Questions on a minibinder for a restriction enzyme domain

The target is the N-terminal domain of a Type I restriction enzyme R protein from Gammaproteobacteria; enzymes of this family cut foreign DNA. The binder is an 86-residue minibinder. Every structure and every ranking below comes from computation, and nothing here has been measured at the bench.

Target sequence: MNAVGNKVFQALTRFLKQDLDLLEIDANERTITHRVAIYLQELFPEMDVDCEYNRDDHDPKEMYLPGGEGDAYDTDAQTVYPDIIVHRRKTGENLLVMEFKKTSSRVDDKKDFMKLHEFKTQLRYQYAIFVEFDVGFSSIGISRVEWVNA
Starting design: MYEKKEILKLARELIKEAEKEGNRELFELMKERFEKVENVDDYDEFKEVAEEMIDTFENHPDLFVDNPELLQAVFRLLRALFIVLN

Folding the sequences together gives this model.
Amino acid sequence: MNAVGNKVFQALTRFLKQDLDLLEIDANERTITHRVAIYLQELFPEMDVDCEYNRDDHDPKEMYLPGGEGDAYDTDAQTVYPDIIVHRRKTGENLLVMEFKKTSSRVDDKKDFMKLHEFKTQLRYQYAIFVEFDVGFSSIGISRVEWVNA
Amino acid sequence: MYEKKEILKLARELIKEAEKEGNRELFELMKERFEKVENVDDYDEFKEVAEEMIDTFENHPDLFVDNPELLQAVFRLLRALFIVLN
Repeated sequence: MNAVGNKVFQALTRFLKQDLDLLEIDANERTITHRVAIYLQELFPEMDVDCEYNRDDHDPKEMYLPGGEGDAYDTDAQTVYPDIIVHRRKTGENLLVMEFKKTSSRVDDKKDFMKLHEFKTQLRYQYAIFVEFDVGFSSIGISRVEWVNA
Repeated sequence: MYEKKEILKLARELIKEAEKEGNRELFELMKERFEKVENVDDYDEFKEVAEEMIDTFENHPDLFVDNPELLQAVFRLLRALFIVLN
């Protein structure tokens, strides 16, 4: 954890130092994800840092997500799109998965934590972290940072 | 003055958590930083001391990154620090 955790901290701090204005304007989550992914790629030059990537090896990344959003869930696997991953493409080397959320989002974060848990257990990601960003004029920054244990 | 009060509050919370976790190195570093913030009255000097506190975190992530309570407390303090520097 220490080496991966250090790099995640460095990427997030660099984001706050350089891109705080994106939080102030409540920028699209993909914009925030893109900036953090740039910093992560610099810190993991030997890995592939991808946003919303849906492949595991050569096949789509799919997970069983029981108890879906109020619908009766389907037992079939679902294609998933993690906000950021650090991995080696075309291999089973899955190092880090990140899920981002803005405080302006009306979507419950329970599903974000469920996804992170399943990334660790089903797709065997070594590290999983949830990050919540404060957005808007009156409060900006990172309000939550939580490693997911599974 | 308001920013100083908030930073001291959050730094005190981090110091308390570091002590609780037995993290002596982080505890001592933060006590030193807390004292500098506490004793500064000039706004330009205050911003300089705030930058030094951020640098402390950037230079020592291994002291807190693996501990969920410490990491959360650090980000709460960083939030307040970056507001000062913006």

The starting design meets the target with the end of its helix 3, the loop that follows, and helix 4. These cover the target's first helix, around Phe9, Leu12, Thr13, Leu16 and Lys17, and a strand running from Gly141 to Trp147. The binder's Phe57, Pro61, Phe64, Val74, Phe75 and Leu78 all touch the target's Phe9. Around them, the binder's Glu58 forms a salt bridge with Lys17, its Arg79 another with Asp134, its Gln72 side chain hydrogen-bonds to the backbone of Ser143, and the backbone of its Val65 hydrogen-bonds to Trp147. In what follows, "the parent" is the best design so far, and each candidate is compared with it.

1. Suppose the starting design, the first parent, takes D41E in a loop. What does the score make of it? The candidate ranks about the same, and the parent stays. Asp41 has no steady contact with the target, and neither does Glu41. The substitution also keeps the negative charge, so a flat result is unsurprising.

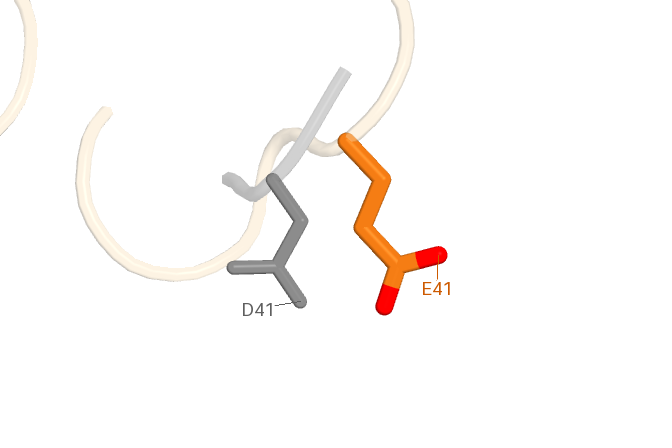
Close-up of D41E, with the old side chain gray and the new one orange; target residues are blue in these views, but none is close enough to be drawn here. Only one of the repeated predictions is pictured each time, with dashes for its possible hydrogen bonds; the text counts only contacts that most of the models share.

2. Two substitutions on helix 4 come together next: Q72E + F75A. Do they help? The candidate is far inferior by the score, and the parent stays. Phe75 had rested against the target's Phe9, Leu12, Leu16, Ile142 and Val145, while Gln72 bonded to the backbone of Ser143. The model offers no trustworthy placement for the new pair, so new contacts cannot be read. Losing a large aromatic side chain from a greasy pocket is a likely factor, though the pair is not separated.

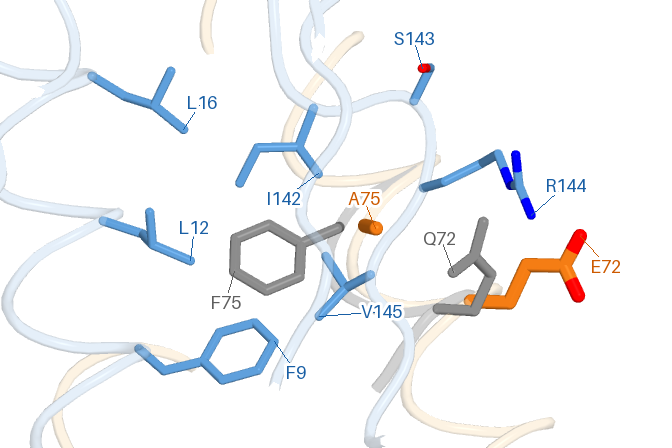
Close-up of F75A and Q72E, with the target's Phe9, Leu12, Leu16, Ile142, Ser143, Arg144 and Val145.

3. What if helix 4 of the parent takes V74M + F82Y + I83K? The trio is predicted to destabilize the complex by a large margin, and the parent stays. Tyr82 keeps Phe82's contacts with the target's Thr13, Leu16 and Lys17. Met74, however, only grazes Phe9, where Val74 had sat firmly, and Lys83 loses a slight touch on Ile140. The binder's Phe57 also comes away from Phe9. Lost nonpolar contact may explain the drop, but no single substitution can be blamed.

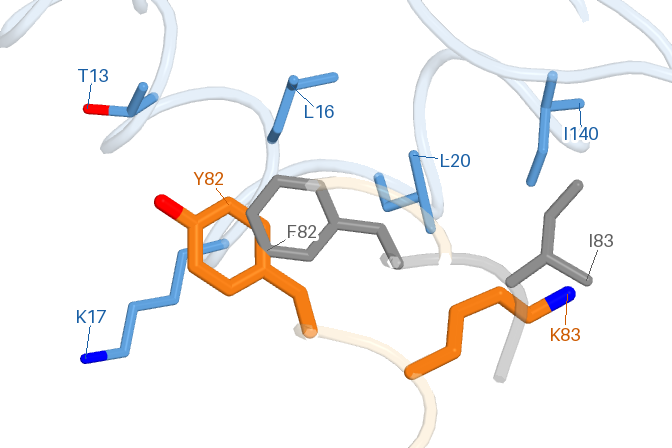
Close-up of F82Y and I83K, with the target's Thr13, Leu16, Lys17, Leu20 and Ile140.

4. The next candidate joins V65A in the loop to L78A and F82Y on helix 4. Where does it rank? Far worse than the parent, which stays. In the parent, Val65 touches the target's Gly5 and its backbone bonds to Trp147, Leu78 sits on Phe9, and Phe82 covers Thr13, Leu16 and Lys17. The new arrangement is too uncertain to compare. Two of the three substitutions trim nonpolar side chains, which may contribute.

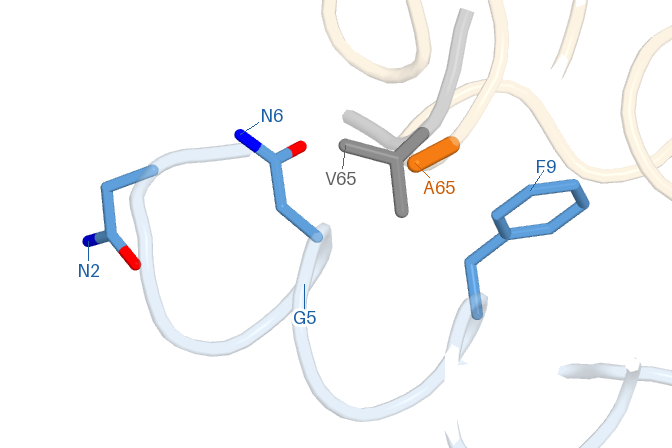
Close-up of V65A, with the target's Asn2, Gly5, Asn6 and Phe9.

5. How does the parent respond to V65A + D66R in the loop with L78Q on helix 4? The candidate is inferior by the score, again by a wide gap, and the parent stays. Ala65 moves from Gly5 to Met1 and its backbone bond to Trp147 is gone. Arg66 scarcely meets Met1, which Asp66 had touched. Gln78 gives up Phe9 for contact and a hydrogen bond with Thr13. Trading a nonpolar side chain for a polar one beside Phe9 is a plausible cost, but the three effects are mixed.

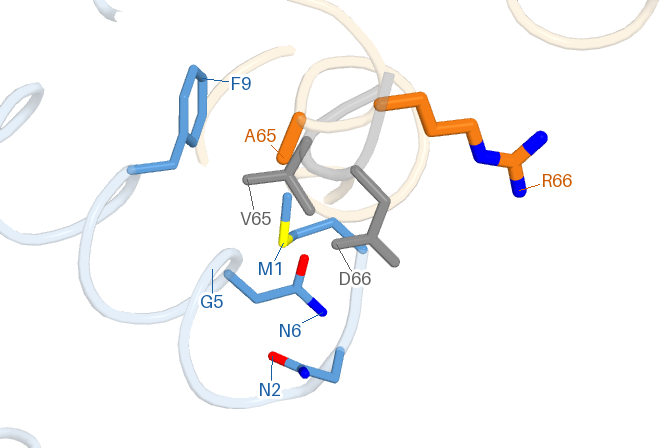
Close-up of V65A and D66R, with the target's Met1, Asn2, Gly5, Asn6 and Phe9.

6. L71Y stands alone, on helix 4. Is the larger side chain welcome? It ranks far worse, and the parent stays. Leu71 touches only the target's Val145. Tyr71 reaches Gly5, Phe9, Val145 and Trp147 and hydrogen-bonds to the backbone of Gly5 and Phe9, while the binder's Asp66 gains contact with Asn2. Yet Pro61 leaves Phe9, and Val65 loses its backbone bond to Trp147. Perhaps the added bulk disturbs its neighbours; the contact list, longer overall, does not itself explain so large a fall.

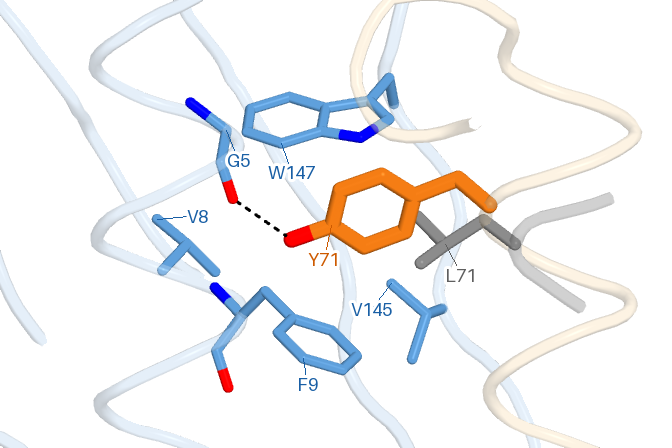
Close-up of L71Y, with the target's Gly5, Val8, Phe9, Val145 and Trp147.

7. Now F64Y, a single substitution in the loop: does one added hydroxyl matter? By the score, greatly, since the candidate is far inferior and the parent stays. Tyr64 still sits against Phe9, but the binder's Phe57 and Pro61 no longer do, and Asp62 picks up a hydrogen bond to Asn6. The polar hydroxyl may suit this nonpolar cluster poorly.

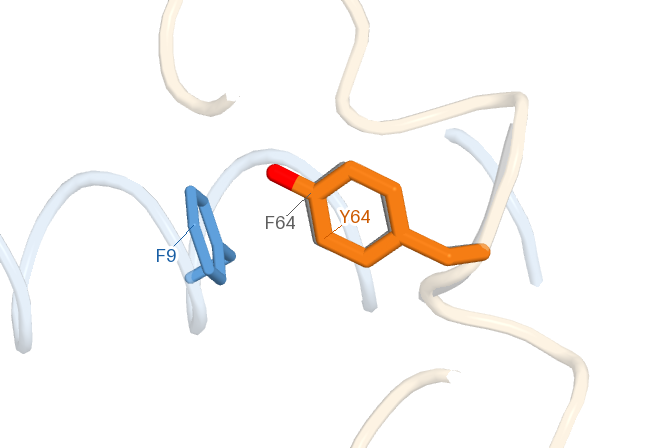
Close-up of F64Y, with the target's Phe9.

8. What follows from F64Q + D66L in the loop and F75L on helix 4? The candidate is predicted to destabilize the complex strongly, so the parent stays. Phe64 and Phe75 had both covered Phe9, with Phe75 also reaching Leu12, Leu16, Ile142 and Val145, and Asp66 had touched Met1. No dependable pose shows what replaces them. Less aromatic surface is a reasonable suspicion, but the bundle hides each share.

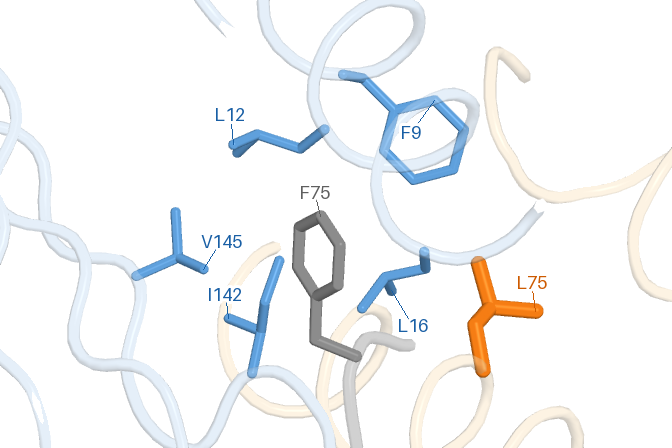
Close-up of F75L, the variant laid onto the earlier design's pose, with the target's Phe9, Leu12, Leu16, Ile142 and Val145.

9. V65A has appeared only in company. What does it do alone? It ranks worse, a plain loss rather than a large one, and the parent stays. Ala65 keeps both the touch on Gly5 and the backbone hydrogen bond to Trp147, so the listed contacts do not account for the drop. Alanine's smaller nonpolar surface is one possible reason.

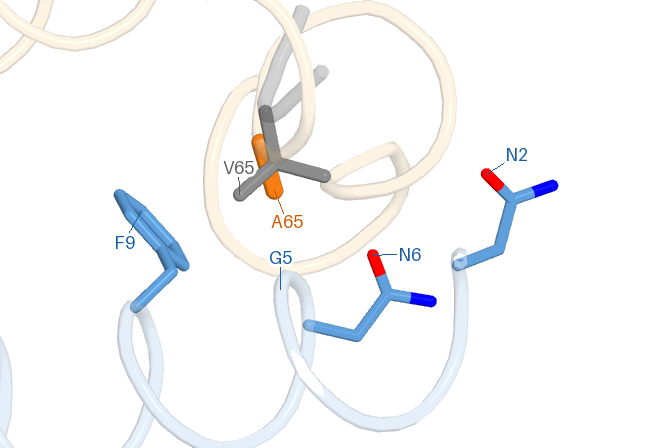
Close-up of V65A on its own, with the target's Asn2, Gly5, Asn6 and Phe9.

10. Helix 4 next takes L71F + F75E. Can this pair compete? No: it is far inferior by the score, and the parent stays. Phe71 keeps Val145 and adds Phe9. Glu75 retains only Ile142, losing Phe9, Leu12, Leu16 and Val145. A charged side chain is poorly suited to such nonpolar surroundings, which probably weighs heavily, though L71F is not tested apart.

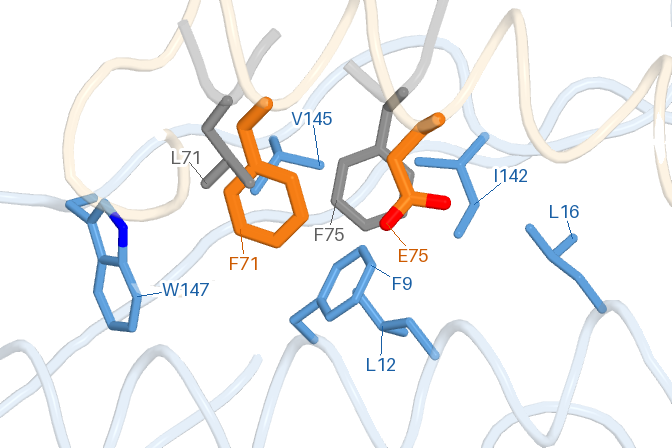
Close-up of F75E and L71F, with the target's Phe9, Leu12, Leu16, Ile142, Val145 and Trp147.

11. D62Q changes one loop residue. Does it alter the ranking? It ranks better, and this candidate becomes the parent. Asp62 had made only marginal contact with the target's Asn2 and Asn6; at Gln62 the backbone forms a hydrogen bond to Asn6. Because that bond is not made by the new side chain, the benefit is probably indirect, perhaps through the removal of a negative charge.

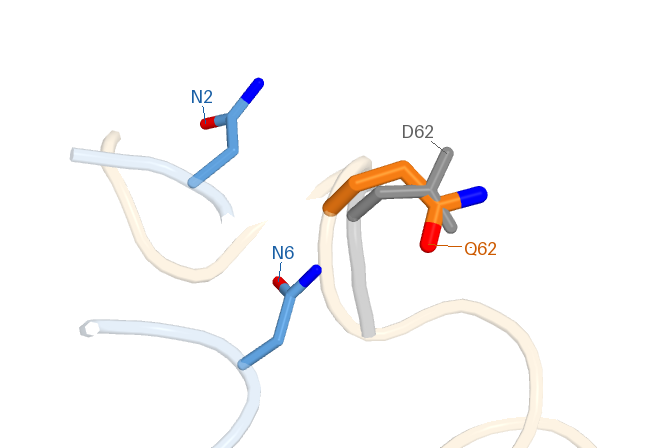
Close-up of D62Q, with the target's Asn2 and Asn6.

12. With Gln62 in the parent, what does F64A do in the loop? It is predicted to destabilize the complex by a large margin, and the parent stays. Phe64's contact with Phe9 vanishes, as Ala64 has no steady partner. Glu58 also loses Thr13 and its salt bridge with Lys17, and Gln72 loses a bond to the backbone of Val145. New contacts from Leu71, Arg79 and Phe82 do not make up for this in the score. The small side chain probably leaves Phe9 undercovered.

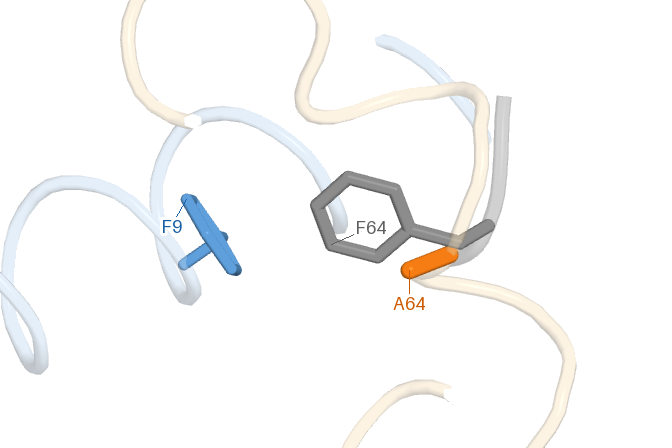
Close-up of F64A, with the target's Phe9.

13. What of P61H in the loop with F75V on helix 4? The candidate ranks far worse, and the parent stays. Pro61 had touched Asn6 and Phe9, and Phe75 had touched Phe9, Leu12, Ile142 and Val145. The model does not settle on a reliable pose, so the replacements' contacts stay unknown. Valine is nonpolar but much smaller than phenylalanine, which may matter; the share owed to P61H is unclear.

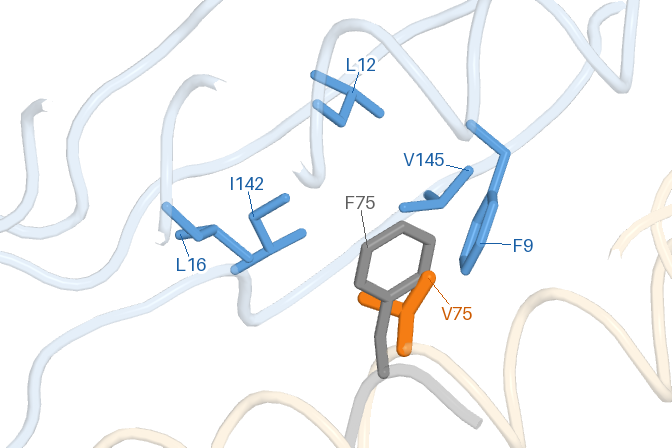
Close-up of F75V, with the target's Phe9, Leu12, Leu16, Ile142 and Val145.

14. F57L on helix 3 now joins Q72E on helix 4. Which way does the score move? Upward: the pair is superior to the parent and replaces it. Leu57 merely skims Phe9. Glu72 touches Arg144 and Val145 and keeps a side-chain bond to the backbone of Val145, though not Ser143. Leu71 gains Phe9, Leu78 gains Thr13 and Arg79 gains Leu20, while the salt bridges to Lys17 and Asp134 disappear. Glutamate's charge may suit nearby Arg144, but the gain belongs to the pair.

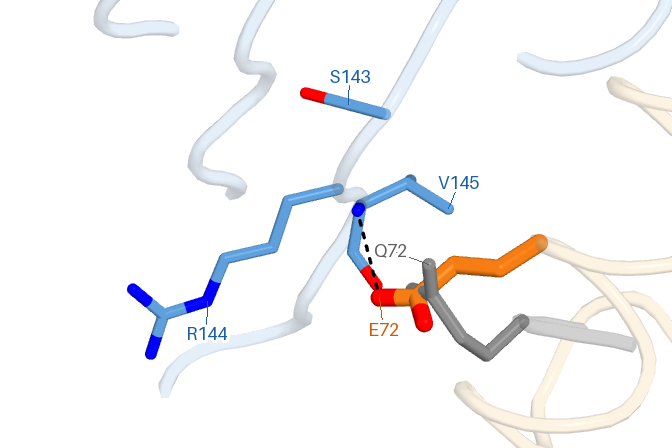
Close-up of Q72E, with the target's Ser143, Arg144 and Val145.

15. Three helix 4 positions change at once: P68S + E72T + R79S. What is the verdict? The candidate is predicted to stabilize the complex relative to the parent, and it takes that place. Pro68 had hardly met Val145; Ser68 touches Glu146 and bonds to the backbone of Trp147. Thr72 keeps Arg144 and the bond to Val145's backbone. Ser79 trades Leu20 and a bond to Ile140's backbone for Leu16, Gly141 and a bond to Ile142's backbone. Arg76 gains Ser143 and Ile83 gains Ile140, while Leu71 and Val74 leave Phe9 and Leu78 leaves Thr13. Small hydroxyl side chains seem to suit this strand, though the trio shares the credit.

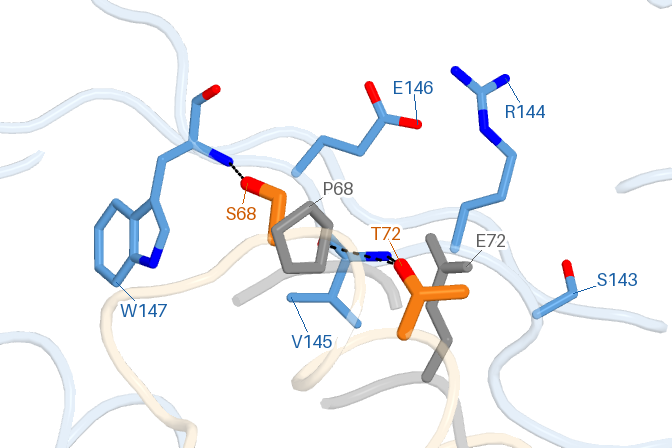
Close-up of E72T and P68S, with the target's Ser143, Arg144, Val145, Glu146 and Trp147.

16. Does D66E in the loop, with S68T + R76Q on helix 4, change the standing? Hardly: it ranks about level, and the parent stays. Glu66 keeps the bond to Asn2's backbone but rests on Met1 instead of Asn2. Thr68 and Gln76 reproduce the contacts of Ser68 and Arg76. Leu71 gains Trp147 as Thr72 leaves Arg144. Similar polar groups probably do similar work here.

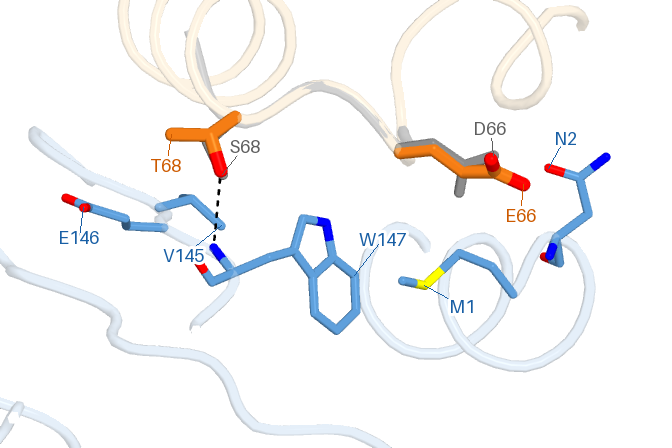
Close-up of S68T and D66E, with the target's Met1, Asn2, Val145, Glu146 and Trp147.

17. Finally, F64V in the loop meets F82I on helix 4. Do two smaller nonpolar side chains cost anything? Not noticeably; the score is about even, and the parent stays. Val64 still covers Phe9, and Ile82 keeps Leu16 and Lys17 but drops Thr13. Pro61 loses Asn6, while Val65 gains it and Leu71 gains Phe9 and Trp147. Retained nonpolar character may be enough at both positions.

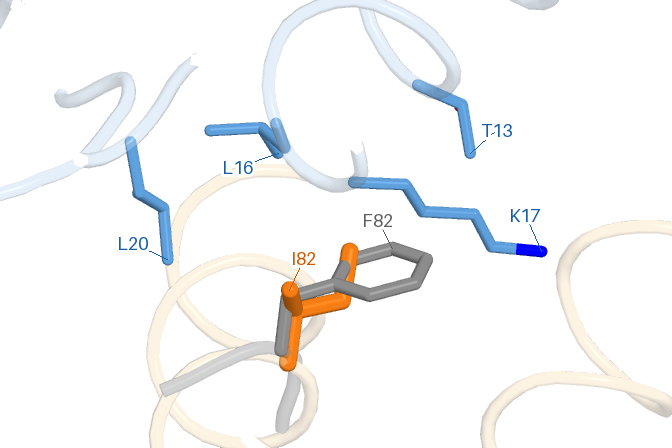
Close-up of F82I, with the target's Thr13, Leu16, Lys17 and Leu20.

The best design overall is therefore the parent set by P68S + E72T + R79S. Relative to the start it carries F57L, D62Q, P68S, Q72T and R79S, and it ranks far better, with a confidently modelled interface.

Final design: MYEKKEILKLARELIKEAEKEGNRELFELMKERFEKVENVDDYDEFKEVAEEMIDTLENHPQLFVDNSELLTAVFRLLSALFIVLN

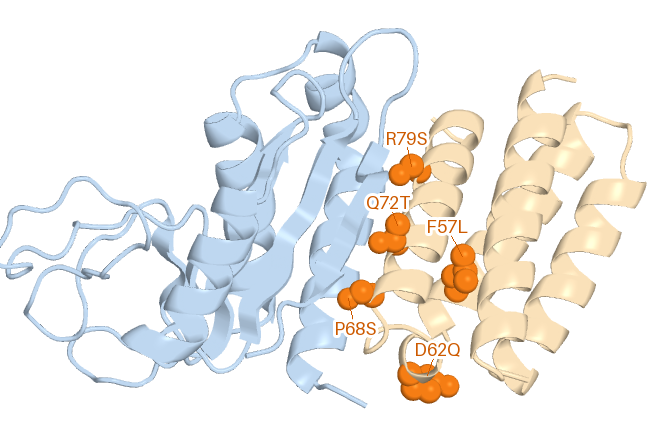
The whole final complex, target pale blue and binder pale orange, with the side chains that differ from the start as orange spheres.

What does this target want from a binder? The predictions favor a nonpolar core over its Phe9, Leu12, Leu16, Ile142 and Val145. Phe75 is at the center: alanine, leucine, valine and glutamate all accompany large losses there, though always alongside other substitutions. Position 64 needs nonpolar cover for Phe9. Alanine and tyrosine each fail badly alone, while valine holds level when paired with F82I. Val65 is better than alanine, and Leu71 far better than tyrosine. Leu78 is best kept, since alanine and glutamine appear there only in losing groups. At position 82, phenylalanine or isoleucine serves; the tyrosine candidates fail, but never with that substitution alone.

Around this core, the predictions favor polar side chains that can reach the strand's backbone: serine or threonine at 68, threonine at 72, arginine or glutamine at 76, and serine at 79. The gains at 68, 72 and 79 came in groups, so their separate worth is open. Glutamine at 62 is the one improvement seen in isolation. An acidic residue at 66 keeps its bond to Asn2's backbone, whereas arginine and leucine occur there only in losing groups.

What should be avoided is charge or lost bulk at position 75, a hydroxyl added to the ring at 64, and tyrosine at 71. More contacts are no guarantee either: L71Y gains several and still falls far behind.